Interviewer: The target is a DUF1934 domain-containing protein from Eggerthia catenaformis.

Target sequence: MNKQIHYKAIFQNNQNQNKVEYCRIGNYEYQESLHHLSFDIEETPVHISYNEHQVKLVHGTSELNFKKDIEIANSYQTPYGNIEMISKIRNMKADDHKLHLIYDLYQDNHLITTVYLLVKFEDIHS

Starting nanobody, numbered sequentially like the target: QVQLQESGGGLVQAGGSLRLSCAASGSRFSVTDAGWYRQAPGKQREFVAISTLIPIAFAGSVKGRFTISRDNAKNTVYLQMNSLEPEDTAVYYCNVELKRRGYWGQGTQVTVSA

Predicted complex (target, then binder):
């Protein structure tokens, strides 16, 4: 089902912030007890799967996984090898209209970044 | 044609700071992924920092000293390097993704003297 998707992320590392914001038409499905969002940013596919307990974020061929109350080990692919990261949900609110995820990424037991992600989606007027 | 312009390298004393810039031009598409890599003499190119739509990450040797930022309106990615050490001496390369294609800069020299 096509939806208008608003994607906003704020990346906090040390004393710097990086912000991205996109509005795109994408696809929404509820399947296997997960909300699935699919859209493109600059022709790069993005897929987000979530429920009240877990999130998977996919950008191109690389992914990060998150589970509530658990640290997850991730191997994020780059052209020069994999970056090993631990993901931890700081806070999450999720339903059939939005995902609001605050998560931490650690490398070698050090907090590298906190990300404030808000994804909202709504029906297309037609 | 996409072109990358790296700038901000130079000579600096240990403990100093430099800010590298990587500006992409010649495309209507925004940078989605960007990274900084470096190559010291006689060594292989190594990862320094990456900024994507999903994670930001750093090499262990630069954590807490380097930060990465971006200005999507200018298609420019920055690497702020603080508390520089002689071991940070290298040619620094940016790598960006535009419209699912990767592009490499030609490199900028950073030299940190004792």

Designer: Every structure and effect here is computed, not measured, with outcomes resting on how a predicted interface is rated.

Interviewer: Is L98→V, in the binder's CDR3, something I'd regret ordering?

Designer: No, predicted binding improves, and this becomes the baseline. The starting design has no reliable docked position to compare with, and the smaller valine makes no consistent contact with the target, so contacts don't explain the gain.

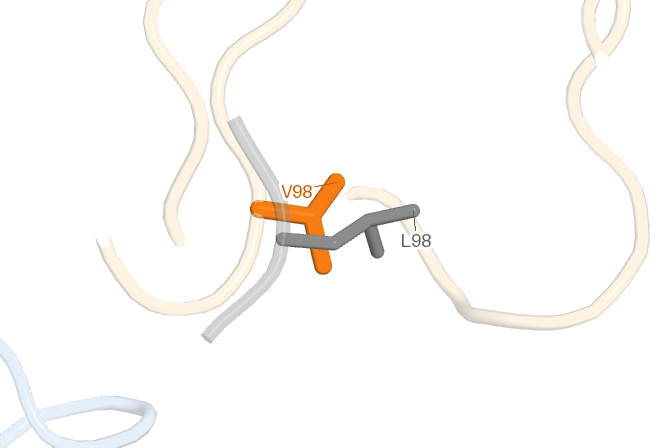
L98→V has no target residue near enough to draw; close-ups show old side chains in gray, new ones in orange and target residues in blue. Throughout, dashed lines are the polar contacts of just the one model drawn; some don't hold up in repeat predictions, and the text doesn't count them.

Interviewer: How does I56→L + F58→L, in CDR2, alter recognition of the target?

Designer: Predicted recognition worsens. In the baseline both residues rest against the target's I112, and F58's backbone hydrogen-bonds to target Q107. The variant can't be placed reliably. Leucines may fit that hydrophobic patch poorly, but neither swap can be blamed individually.

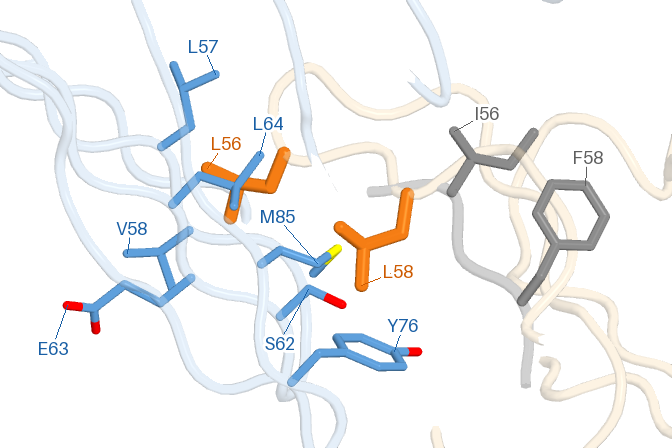
I56→L + F58→L, overlaid on the earlier design's pose, with target residues including L64, Y76 and M85.

Interviewer: Is the interaction likely to be reinforced by P55→R + A57→G, also in CDR2?

Designer: Yes, greatly, in the prediction, and both swaps join the baseline. Arginine keeps proline's contacts with target Y76 and M85, reaches L64, and hydrogen-bonds to S62 and the E63 backbone. Alanine 57 sat against target I83 and M85, which glycine only grazes. In CDR1, F29 and S30 also engage target E42. Either the new bonds or a freer loop could be responsible.

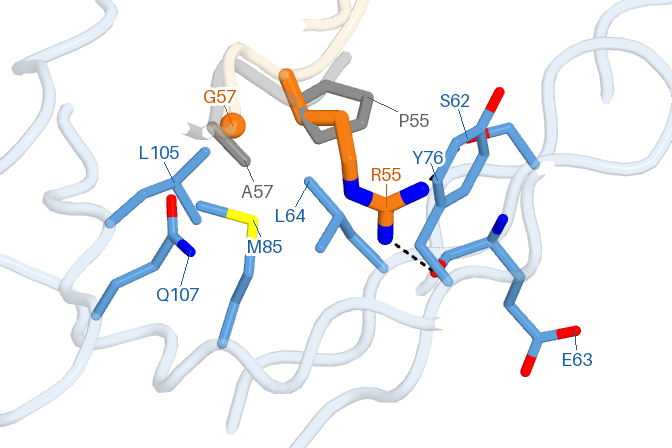
P55→R + A57→G with target S62, E63, L64, Y76 and M85.

Interviewer: Would R55→A leave binding unaffected?

Designer: Yes, essentially, by the prediction, so the baseline keeps arginine. Alanine still touches target Y76 and M85 but gives up L64 and the hydrogen bonds, while binder T52 gains a bond to Y76. Arginine's bonds look dispensable, so the previous gain may owe more to removing proline or introducing G57.

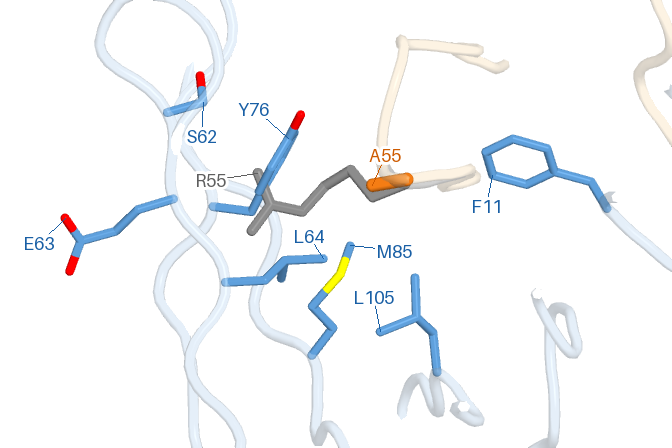
R55→A with target S62, E63, L64, Y76 and M85.

Interviewer: Does L53→Y + G57→P, in CDR2, make this a better binder?

Designer: No, a far worse one is predicted, with no dependable binding arrangement. L53 had nestled against target V20, I41 and H59, and G57 lay lightly over I83, M85 and Q107. Tyrosine may be too bulky, or proline may forbid the loop's shape.

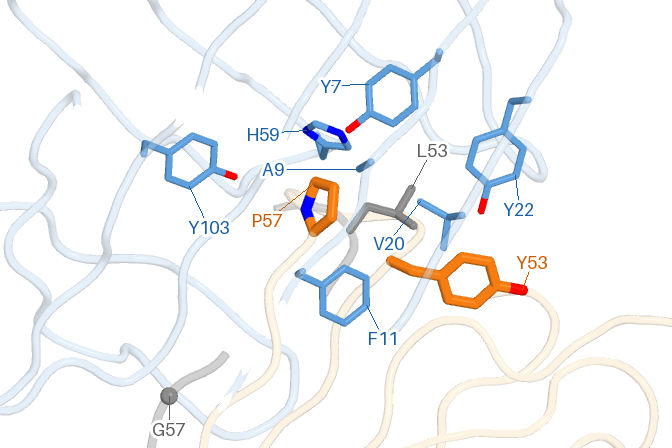
L53→Y + G57→P with target residues including Y7, V20, Y22 and H59.

Interviewer: Verdict on F29→L + G57→L, across CDR1 and CDR2?

Designer: Strongly detrimental to predicted binding. Position 29 loses its hold on target E42 and E43. L57 presses on target Y76, I83, M85 and Q107, more contact than glycine made, yet binder I50 loses I83. The added bulk may displace its neighbours, though the swaps aren't separated here.

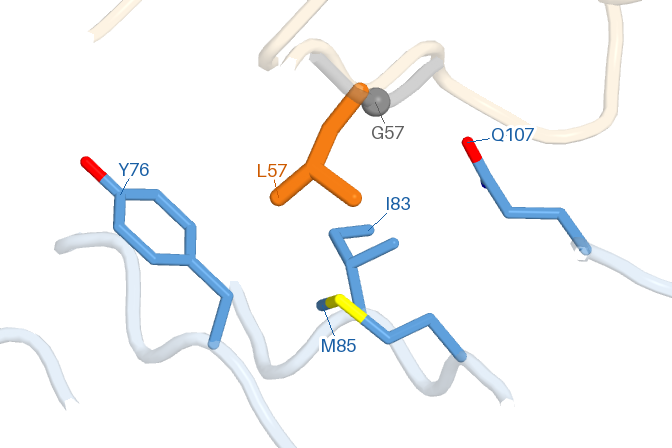
G57→L with target Y76, I83, M85 and Q107.

Interviewer: Would I regret ordering G57→F alone?

Designer: Probably; predicted binding gets much worse. The ring lies against target Y76, I83 and M85, but the binder's I50 loses I83, and its framework residues Y37 and F47 lose P79 and T78 respectively. I infer that a large residue at 57 props the surfaces apart, whereas glycine lets them close.

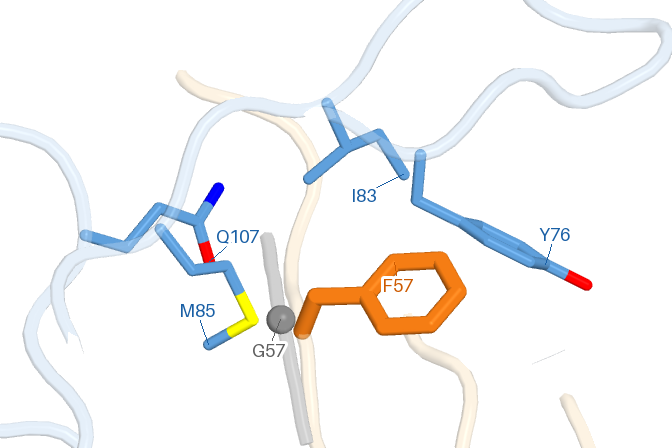
G57→F with target Y76, I83, M85 and Q107.

Interviewer: What does I54→G + R55→L, in CDR2, do to recognition?

Designer: It worsens in the model. Glycine keeps the backbone hydrogen bond to target Y103 but abandons isoleucine's contacts with target L57, S62, E63 and L64. Leucine retains arginine's packing without its hydrogen bonds. Since alanine was tolerated at 55, the space vacated at 54 is the likelier cause.

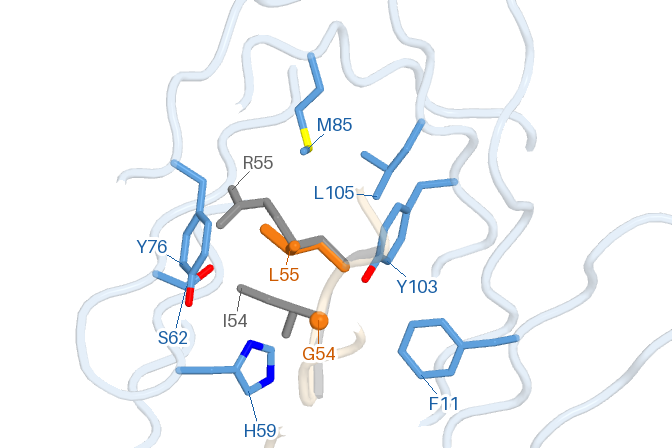
I54→G + R55→L with target H59, S62, Y76, M85 and Y103.

Interviewer: Is L53→G likely to strengthen the interaction?

Designer: No, it's predicted to undermine it. Leucine's contacts with target V20, I41 and H59 vanish. Glycine's backbone bonds to target Y7, and binder K99 forms a salt bridge with E43, but these apparently can't replace a buried hydrophobic side chain.

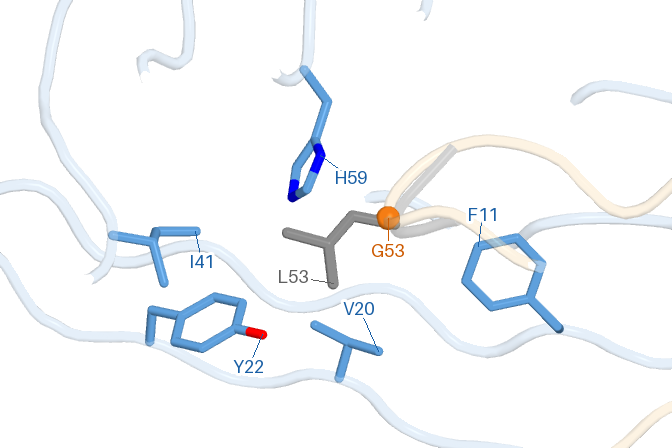
L53→G with target V20, Y22, I41 and H59.

Interviewer: Is it true that T32→S, in CDR1, would leave binding unaffected?

Designer: Yes, the prediction is essentially level, and the baseline stands. Threonine leans on target E42, while serine, a methyl group smaller, just skims T44 and H59. Binder F29 and S30 let go of E42 too, suggesting that this contact contributes little.

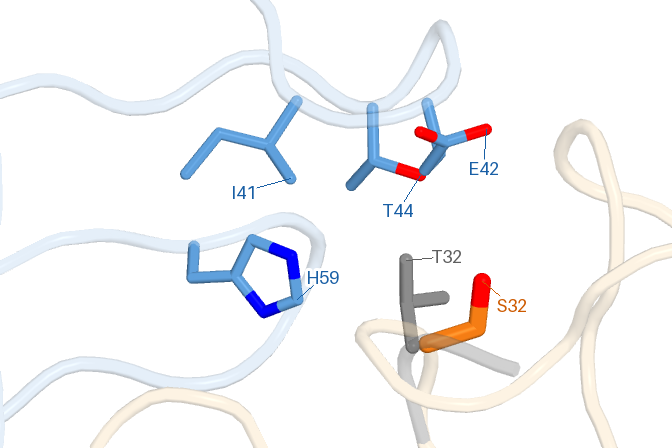
T32→S with target I41, E42, T44 and H59.

Interviewer: Does F29→S make it a better binder?

Designer: No, it's predicted to be no different, so F29 stays. The ring lay across target E42 and E43; serine hardly reaches E42, and binder K99 pairs with E43. Acidic loop residues probably offer a hydrophobic ring little reward.

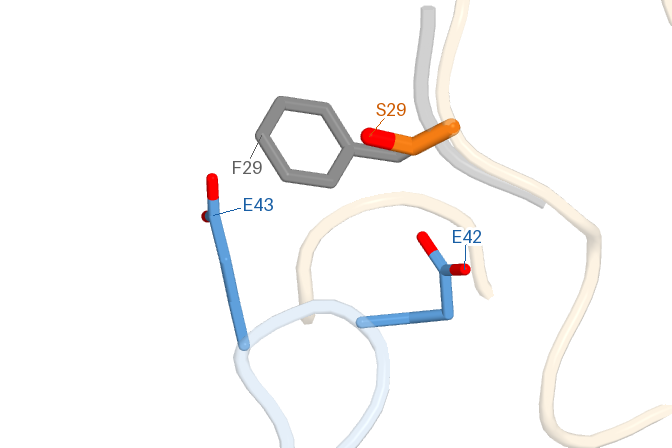
F29→S with target E42 and E43.

Interviewer: Your verdict on L53→G + I56→V?

Designer: Heavily detrimental, as computed. Glycine again trades leucine's packing for a backbone bond to target Y7. Isoleucine 56 touched target F11 and I112, but the shorter valine reaches only F11. The drop exceeds that from L53→G alone, suggesting that spanning both residues matters, at least with 53 emptied.

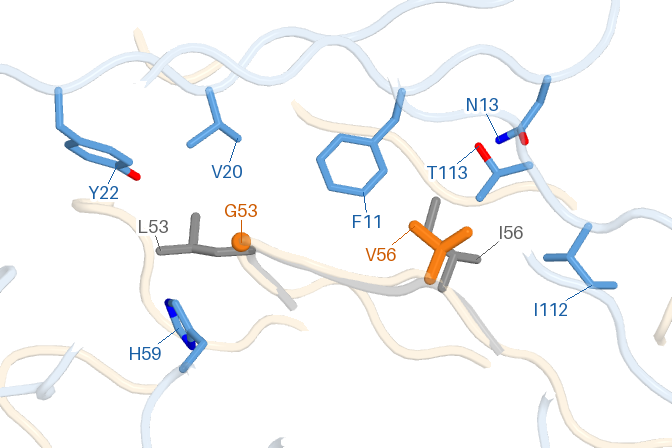
L53→G + I56→V with target F11, V20, H59 and I112.

Interviewer: Is F29→E + I54→R an order I'd regret?

Designer: Probably; predicted binding falls sharply, and the model finds no convincing placement. Glutamate would put a negative charge beside target E42 and E43, where phenylalanine sat. Arginine would put a positive one where isoleucine met target L57 and L64. Either could be costly.

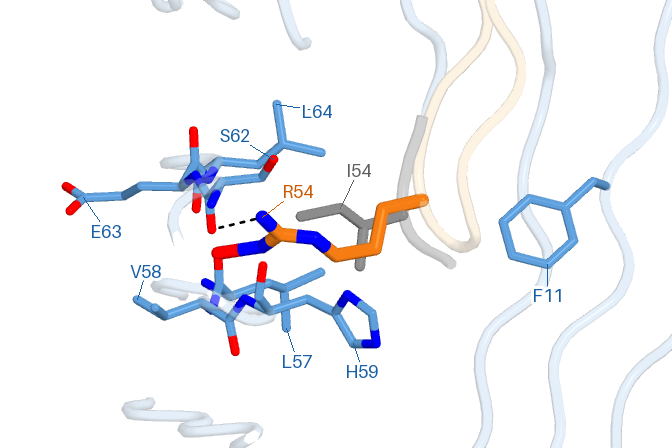
I54→R with target L57, H59, S62, E63 and L64.

Interviewer: How does R28→Q + I56→Y, in CDR1 and CDR2, change recognition?

Designer: Modelled recognition gets much worse. R28 only brushed target E42, and glutamine has no lasting contact. Tyrosine keeps target F11 but exchanges I112 for N13, while binder Y37 loses T78 and P79. I suspect the ring fits poorly at 56, though removing a positive charge near E42 could contribute.

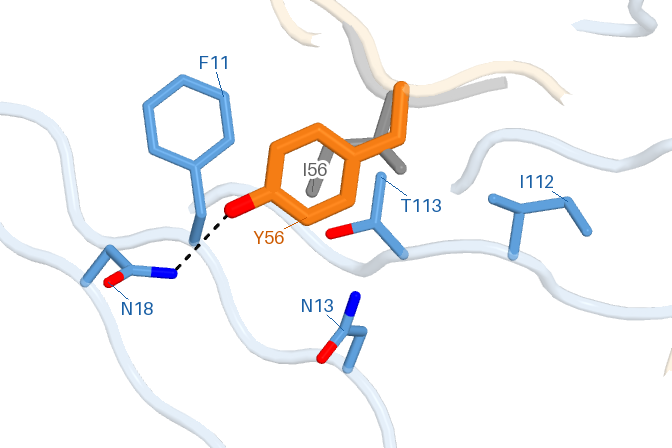
I56→Y with target F11, N13 and I112.

Interviewer: Is S30→I + T52→V, in the same loops, likely to reinforce the interaction?

Designer: No, the prediction has it weakened. Isoleucine preserves serine's contact and backbone bond with target E42. Valine, which replaces threonine's hydroxyl with a methyl, sits more loosely against target Y76, and binder L53 shifts from V20 to Y7. That hints at a role for the hydroxyl, without isolating it.

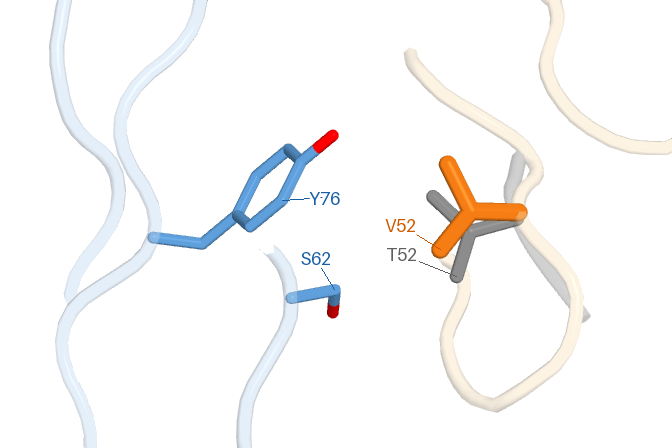
T52→V with target S62 and Y76.

Interviewer: Would binding be unaffected by F29→S + F58→Y?

Designer: Yes, about the same is predicted, and neither swap is kept. Serine again has little contact with target E42. Tyrosine reproduces phenylalanine's packing against target I112 and its backbone bond to Q107, so there seems to be room for the hydroxyl but no benefit.

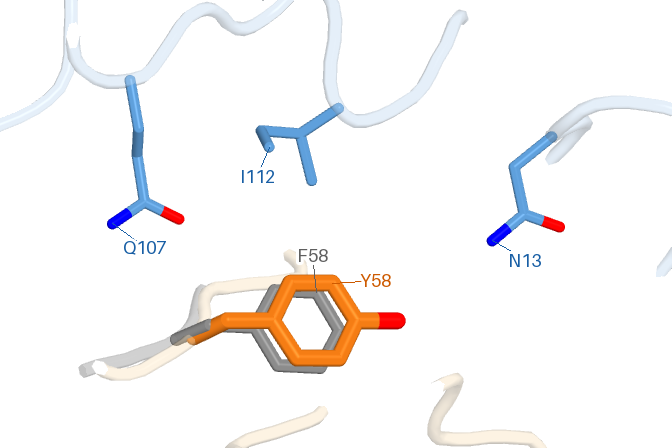
F58→Y with target N13, Q107 and I112.

Interviewer: Does L53→I + I54→F make a better binder?

Designer: Yes, in the prediction it does, and this becomes the baseline. I53 keeps leucine's contacts with target V20, I41 and H59, adds Y7, Y22 and V46, and bonds to Y7 through its backbone. F54 keeps target L57, S62, L64 and the Y103 bond, giving up E63 for V58 and H59. Fuller hydrophobic packing plausibly explains the gain, but the credit belongs to the pair.

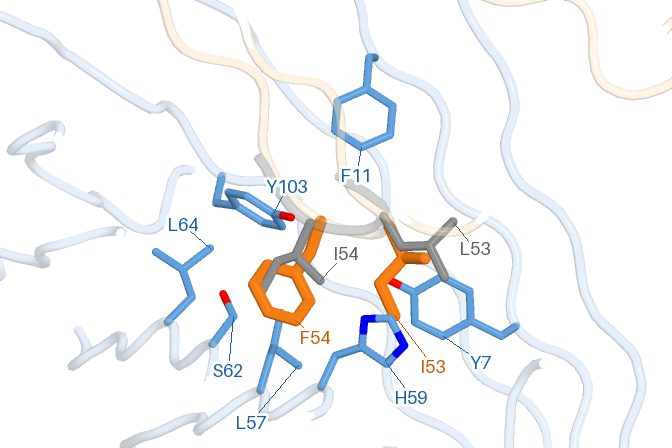
L53→I + I54→F with target Y7, L57, H59, L64 and Y103.

Interviewer: And the verdict on F29→Y + G102→D, in CDR1 and CDR3?

Designer: Neutral in the prediction, so the baseline holds. F29 now only grazes target E42, whereas tyrosine lies against E42 and E43 and hydrogen-bonds to E43. Binder V31 loses its backbone bond to target Y22, perhaps offsetting that. Neither glycine nor aspartate at 102 engages the target consistently.

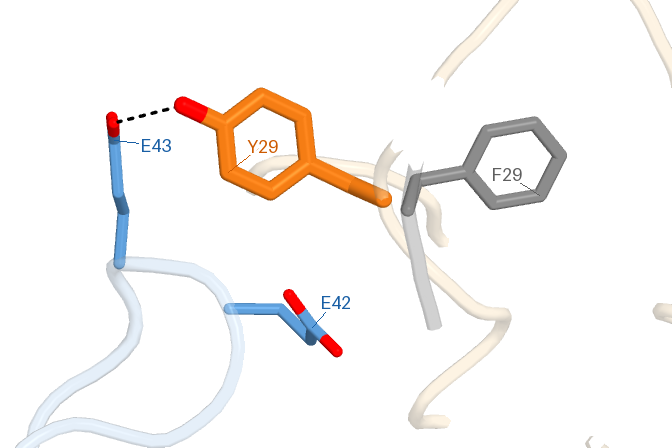
F29→Y with target E42 and E43.

Interviewer: Which design comes out best overall?

Designer: The one carrying L53→I + I54→F + P55→R + A57→G + L98→V. It has a confidently modelled interface and is predicted to bind far better than the start.

Its sequence is: QVQLQESGGGLVQAGGSLRLSCAASGSRFSVTDAGWYRQAPGKQREFVAISTIFRIGFAGSVKGRFTISRDNAKNTVYLQMNSLEPEDTAVYYCNVEVKRRGYWGQGTQVTVSA

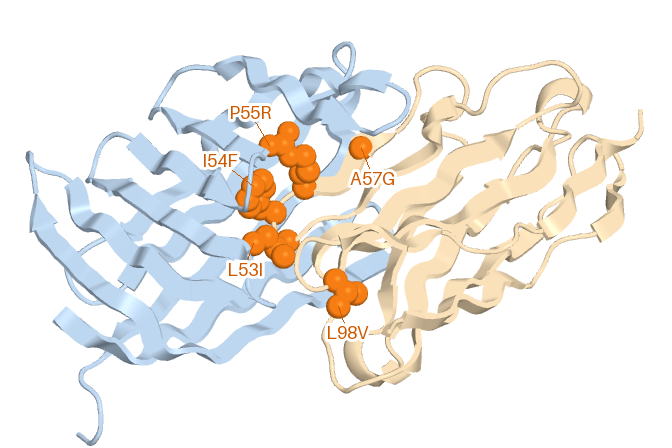
The whole final complex, with the target pale blue, the binder pale orange and side chains that differ from the start as orange spheres.

Interviewer: So what does this target want from a binder?

Designer: The predictions favor a snug, largely hydrophobic CDR2 against the target's strands. The best pairing tried is isoleucine at 53, among target Y7, V20, Y22 and I41, with phenylalanine at 54, by target L57, H59 and L64. They also favor isoleucine at 56, spanning target F11 and I112, phenylalanine or tyrosine at 58, and glycine at 57. Position 55 accepts arginine or alanine. Threonine at 52 looks worth keeping, as does valine at 98, though its benefit is unexplained.

Binder framework residues Y37, R45, F47 and W104 cover the target's T78 to Y80 stretch, but no swap tests them. CDR1 positions 29 and 32 tolerate serine, and extra contact with target E42 and E43 brings no evident gain.

Above all, the predictions argue against bulk at 57 and against emptying 53. With less certainty, since those swaps came in pairs, they also disfavor glycine or arginine at 54, tyrosine at 53, proline at 57 and replacing I56.